Scientist: The target is ATP synthase subunit delta from Coxiellaceae.

Its sequence is: MALHLTLARPYAKAAFADGQKANQLEAWLAVFTAFSKIIKNKEVARQIINPKFSDKEIKTLLFDLIQTIEPESTKQLKDKIDHFLQLLIDEKRLMILPDIALVYQQLLNKYQGIIEASVTYVFPLNDEHRQQIQKQLEKRFNAEVKLKMIKDESLLGGVIIRAGNWVMDGSIKGKLTRLAENLKG

The starting minibinder is: SNEEIVKAFFDAKDEFKERFANAKGPEDYDDIIDEKIKVFIEFHEKFAADPELWELYLYVLSQQ

Folding the sequences together gives this model.
């Protein structure tokens, strides 16, 4: 993913700069979030590489798809979205929209002083446990924290919490791995 | 008819806008997205295959 994030960064920065200038940061976030969900869909991914579809037909499909998800943000950014999509189409880079959305969210979080932390789990955490994790992380980092919940059954149990370079690995898989490393000569 | 197909598409757009506004959590939201994608792709394949239908769709879209 490092190559796709490198390609995505200039596009995300350009949209972020526009959002700052025009006071439309949240509108761009909503649009990129919608694009990320849409482009990850296998049927959409098949259509954007379909040689029978013209640039205009692909763009119109994508507009129709995001307009019903985020009608107000799409209306607010209509001409900017059209131009943005055409740039990606010309470079054959529509598939990096999820990476653009990721980088844009990171820029917005940094601008807002928000730390994004991921919680990888096997069994769903109730709201009280999630709130406790969030509050402890906010105390530890002295900043607002957004949790991203990731289910991963390969952990066998427990949780892994990641925030930037900091990691708390409380998973059963992690405990077994550390035990195995301690036994290795 | 082409008029019926275009009307059905815009009716579907309105229905999905309401469903997203009323979505009750992430799983419901994701289910609505997946259904919408199937429906919209089916309509857009029809639009791309028929120039008269495509032009009618664009005309109706311009009246929005």
């Amino acid at each position: 993913m490092a190559l796709h994030l490198t390609l995505a960064r200039p596009y995300a920065k350009a949209a972020f700069a526009d959002g700052q200038k025009a006071n439309q940061l949240e509108a761009w976030l909503a649009v990129f979030t919608a694009f990320s969900k849409i482009i990850k869909n296998k049927e959409v991914a098949r259509q954007i590489i379909n040689p029978k579809f013209s640039d205009k037909e692909i763009k119109t499909l994508l507009f129709d798809l995001i307009q019903t998800i985020e009608p107000e943000s799409t209306k607010q950014l209509k001409d900017k979205i059209d131009h943005f999509l055409q740039l990606l189409i010309d470079e054959k880079r529509l598939m990096i929209l999820p990476d653009i959305a990721l980088v844009y969210q990171q820029l917005l979080n940094k601008y807002q002083g928000i730390i994004e932390a991921s919680v990888t789990y096997v069994f769903p955490l109730n709201d009280e446990h999630r709130q406790q994790i969030q509050k402890q992380l906010e105390k530890r980092f002295n900043a607002e924290v957004k949790l991203k919940m990731i289910k991963d059954e390969s952990l066998l149990g427990g949780v892994i919490i990641r925030a930037g370079n900091w990691v708390m690995d409380g998973s059963i898989k992690g405990k077994l791995t550390r035990l195995a490393e301690n036994l290795k000569g | 008819s082409n008029e019926e197909i275009v009307k059905a598409f815009f009716d579907a757009k309105d229905e999905f806008k309401e469903r997203f506004a009323n979505a009750k959590g992430p799983e419901d939201y994701d289910d609505i997205i997946d259904e919408k994608i199937k429906v919209f792709i089916e309509f857009h394949e029809k639009f791309a295959a028929d120039p008269e239908l495509w032009e009618l769709y664009l005309y109706v879209l311009s009246q929005q």

Colleague: All the structures and binding effects here are computed predictions, not laboratory measurements.

Scientist: The first round changes the binder's F to Y at position 20 and E to K at position 45. F20 rests against target T68 and I69, while E45 hydrogen-bonds to target Q47. What happens?

Colleague: The variant is predicted to bind more tightly and becomes the current lead. Y20 keeps the same partners, and K45 only grazes target Q47 and F53. Binder D34 gains a hydrogen bond to target N41, and binder I37 reaches target I38. Since the substitutions come together, neither can take the credit alone.

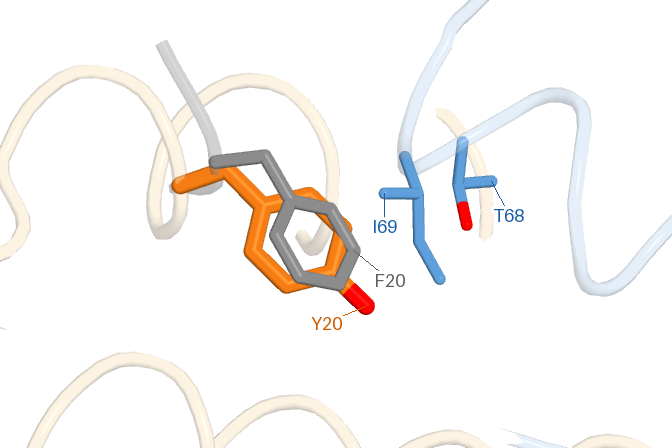
F to Y at binder position 20 beside target T68 and I69, with the old side chain gray, the new one orange and target residues blue. Each close-up shows one of several predicted models, with close polar atoms joined by dashes; the discussion ignores those that don't recur across predictions.

Scientist: Next come F to Q at position 9 and I to E at position 37. F9 touches target D64, and I37 lies against target I38, N41 and V44.

Colleague: By the model, this variant is far less likely to bind, and it is dropped. No reliable placement on the target emerges. Burying a charge in a largely nonpolar patch may be costly, but losing the ring at position 9 could also matter.

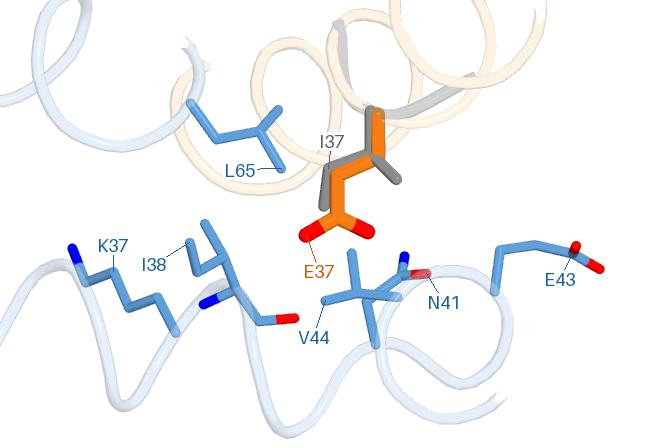
I to E at position 37, overlaid on the earlier pose, near target I38, N41, V44 and L65.

Scientist: What about K to Q at position 13? This lysine in the first helix forms a salt bridge with target D64, hydrogen-bonds to target Q67 and touches target T68.

Colleague: Binding is predicted to be much weaker, so K13 stays. The model cannot settle on a bound arrangement. Glutamine can still hydrogen-bond but is shorter and neutral, which suggests that a positive charge within reach of D64 matters.

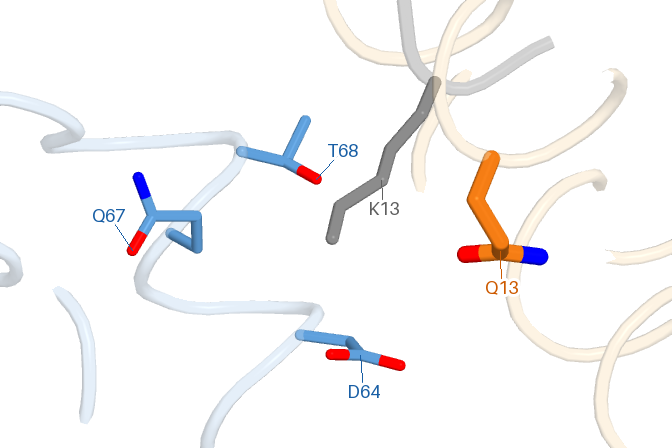
K to Q at position 13, with target D64, Q67 and T68.

Scientist: And Y to L at position 20, where the ring lies against target T68 and I69?

Colleague: That is predicted to stabilize the complex, so the current lead now carries L20 and K45. Leucine touches only I69. Binder D30 regains a salt bridge with target K37, while binder K36 loses its contacts with target L65 and T68, and binder I37 leaves target I38. A smaller side chain may let the helices settle differently, though the contacts offer no clear explanation.

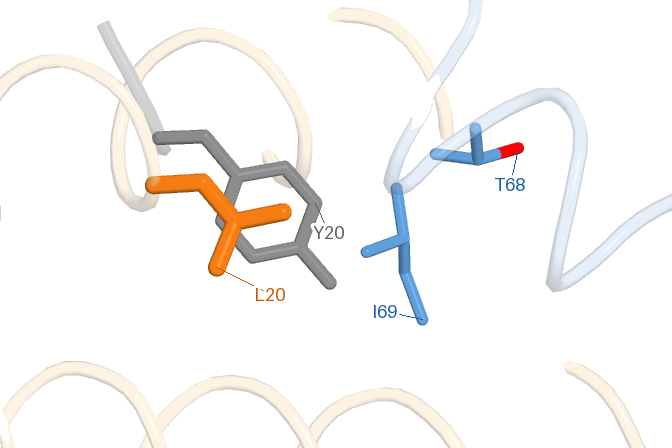
Y to L at position 20, next to target T68 and I69.

Scientist: On this new lead comes K to Q at position 13 again. The lysine still engages target D64, Q67 and T68.

Colleague: Once more the model makes binding far less likely, and the substitution is discarded. There is no trustworthy pose to inspect. The same result in both backgrounds strengthens the inference that the salt bridge helps anchor the binder.

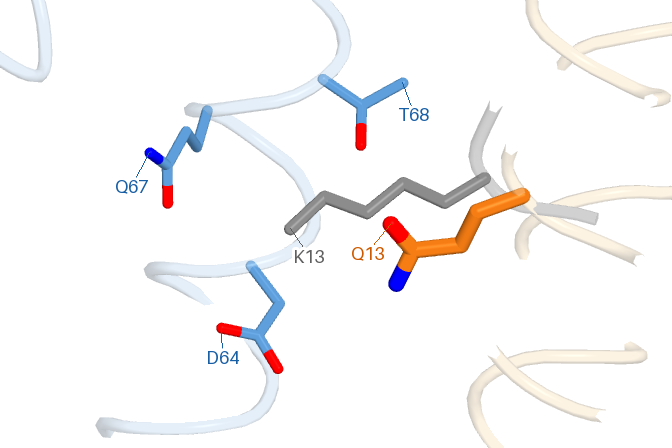
K to Q at position 13, facing target D64, Q67 and T68.

Scientist: How does L to D at position 20 fare? The leucine's partner is target I69.

Colleague: Predicted binding is about the same, and L20 remains. Aspartate makes no lasting contact with the target. Nearby contacts shuffle, with binder K13 hydrogen-bonding to target T68 instead of Q67. Apparently, a nonpolar contact from position 20 is dispensable.

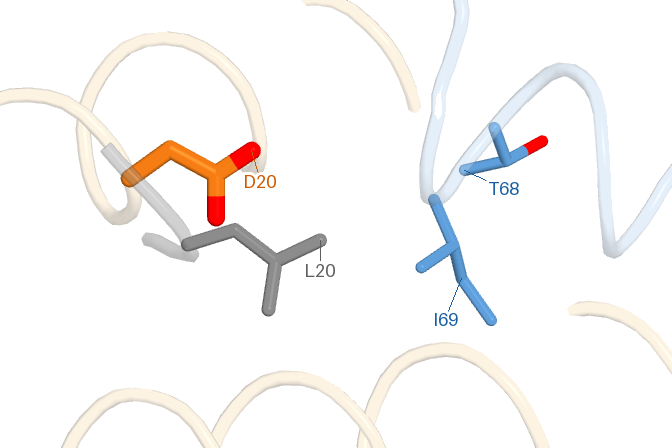
L to D at position 20, near target T68 and I69.

Scientist: In the third helix there is Y to L at position 57. The tyrosine leans on target T60 and hydrogen-bonds to target D64.

Colleague: This is predicted to destabilize the complex greatly, so Y57 is kept. L57 has no steady partner on the target, and binder L20 loses target I69. Leucine has no hydroxyl to offer the carboxylate of D64, and probably lacks the reach to cover T60.

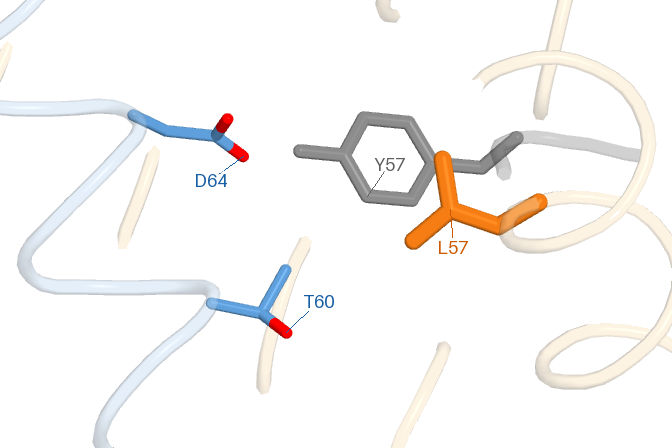
Y to L at position 57, with target T60 and D64.

Scientist: What does K to L at position 45 do? In the current lead, that lysine touches target F53.

Colleague: It leaves predicted binding essentially unchanged, and K45 stays. Leucine meets F53 too. Binder H44 also gains F53, among other shifts, while binder L20 loses target I69. The carbon chain of lysine may already supply what that ring needs from this position.

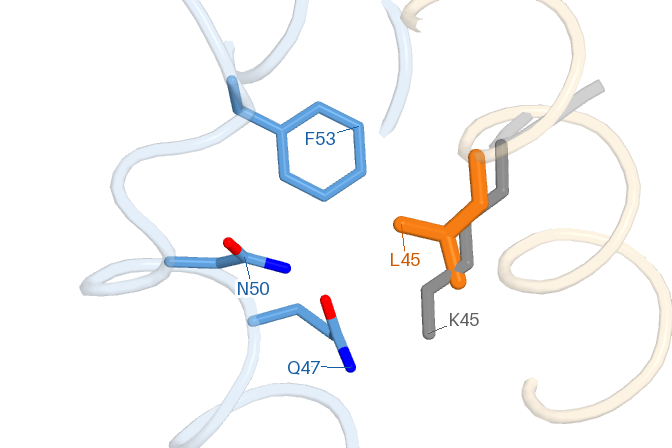
K to L at position 45, beside target Q47, N50 and F53.

Scientist: Then there is I to L at position 41, in the second helix. The isoleucine sits among target E43, V44, Q47 and L61.

Colleague: The variant is predicted to bind more weakly and is set aside. L41 loses V44 while keeping the other partners, and binder K45 parts from target F53. These side chains are equal in size, so shape is the likely cause: isoleucine branches closer to the backbone and seems to fit better.

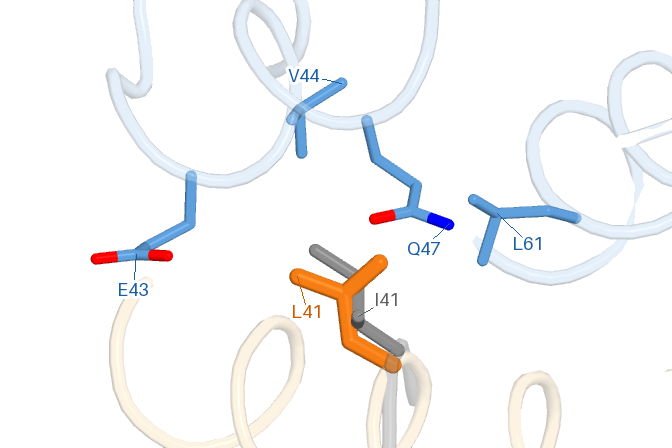
I to L at position 41, among target E43, V44, Q47 and L61.

Scientist: How about H to L at position 44? The histidine contacts target T60 and L61 and hydrogen-bonds to target D64.

Colleague: The prediction is much weaker binding, so H44 remains. Leucine keeps L61 but leaves T60 and D64 for target Q47 and F53. Binder F40 also loses target D64, and binder I37 loses target V44. A wholly nonpolar residue may suit the neighborhood of D64 poorly and shift the helix.

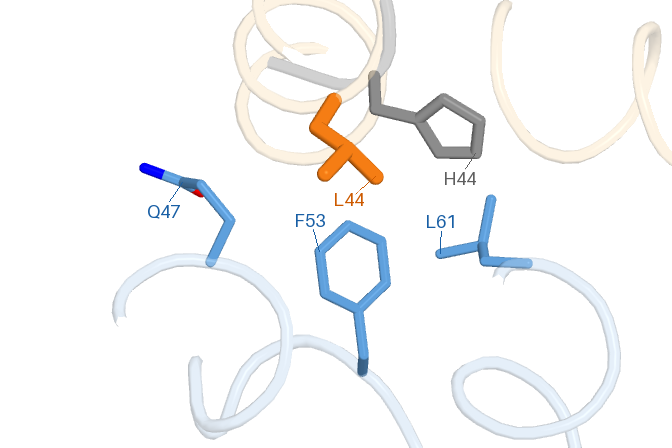
H to L at position 44, with the old binder overlaid on the new pose, near target Q47, F53 and L61.

Scientist: What happens with L to G at position 20, where leucine touches target I69?

Colleague: That is predicted to destabilize the complex, and the current lead stands. Glycine has no stable target contact, and binder I37 loses target V44. Aspartate shares both losses without a penalty, so the likelier cause is glycine's flexibility loosening the first helix.

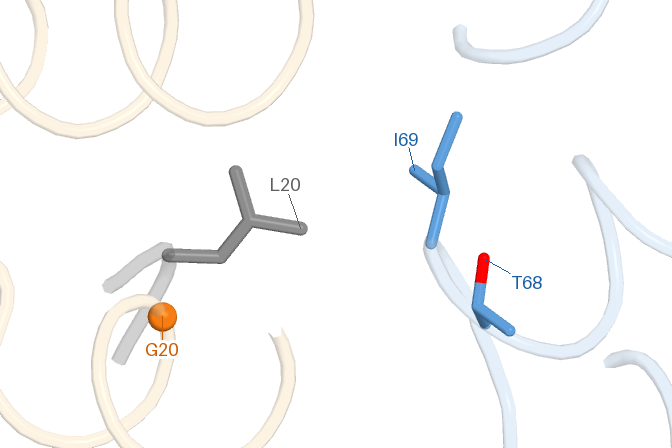
L to G at position 20, beside target T68 and I69.

Scientist: Another round makes I to T at position 37. That isoleucine now rests against target N41, V44 and L65.

Colleague: By the model, the variant is less likely to bind, so I37 stays. Threonine only brushes those residues, although binder K36 regains target L65 and T68. It branches like isoleucine but is smaller and polar, so it probably fills this patch poorly.

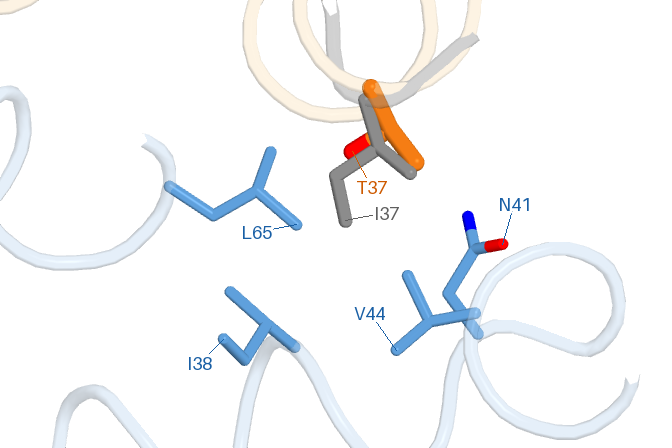
I to T at position 37, with target I38, N41, V44 and L65.

Scientist: And F to Y at position 9 together with I to N at position 37? F9 meets target D64, and I37 still covers target N41, V44 and L65.

Colleague: The pair is predicted to bind far more weakly and is not kept. The model finds no dependable pose. The result fits a need for a nonpolar residue at position 37, but the added hydroxyl at position 9 cannot be ruled out.

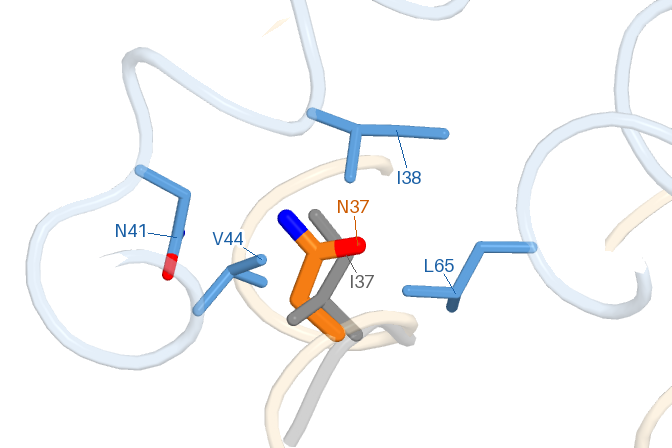
I to N at position 37, near target I38, N41, V44 and L65.

Scientist: What of H to T at position 44? The histidine lies against target T60, L61 and D64, hydrogen-bonding to the aspartate.

Colleague: Predicted binding holds about level, and the current lead keeps H44. Threonine touches target F53 and E57 instead. Binder Y57 and binder L61 gain packing against target D64 as binder F9 loses it. The histidine's hydrogen bond thus seems replaceable, and a small polar residue may allow compensation that leucine does not.

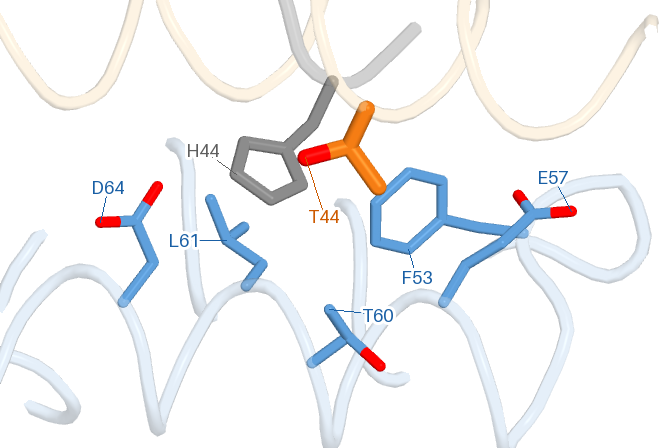
H to T at position 44, with target F53, E57, T60, L61 and D64.

Scientist: What follows from K to L at position 36? In the current lead, this lysine in the second helix has no consistent target contact.

Colleague: The variant is predicted to bind more tightly and becomes the current lead. L36 nestles against target L65, T68 and I69. Leucine likely covers this mostly nonpolar surface without the cost of pulling a charge away from water.

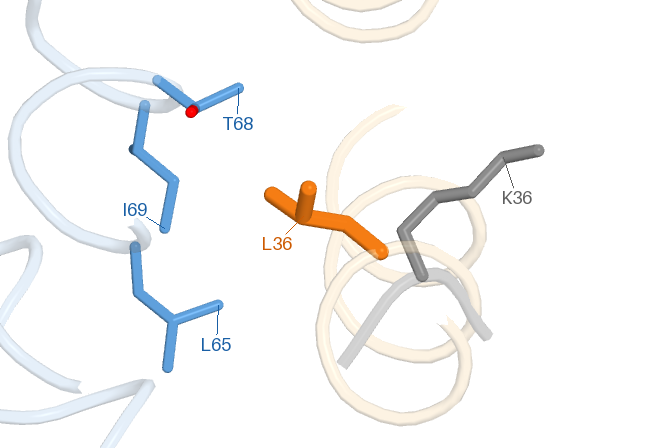
K to L at position 36, beside target L65, T68 and I69.

Scientist: Which design is best overall?

Colleague: That one, which combines F to L at position 20, K to L at position 36 and E to K at position 45. It is predicted to bind far more tightly than the starting design, with a confidently modelled interface.

Its sequence is: SNEEIVKAFFDAKDEFKERLANAKGPEDYDDIIDELIKVFIEFHKKFAADPELWELYLYVLSQQ

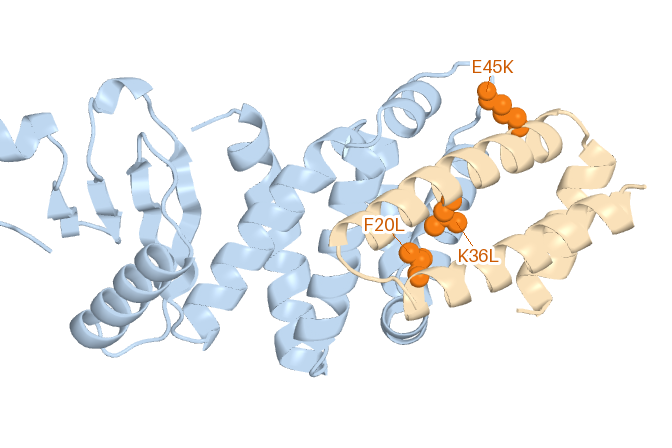
The whole final complex, with the target pale blue, the binder pale orange and side chains that differ from the start as orange spheres.

Scientist: So what does this target want from a binder?

Colleague: The predictions favor a nonpolar face on the binder's second helix, with leucine at 36 and isoleucine at 37 and 41, covering target V44, L61, L65 and I69. Beside it, they favor polar partners for target D64, especially the charge of binder K13 and the hydroxyl-bearing ring of binder Y57. Binder F9, F40 and W54 also line the interface, though no round isolates their contributions.

Other binder positions allow more choice: histidine or threonine at 44, lysine or leucine at 45, and leucine or aspartate at 20. The predictions disfavor glutamine at 13, glycine or tyrosine at 20, polar residues at 37, and leucine at 41, 44 or 57.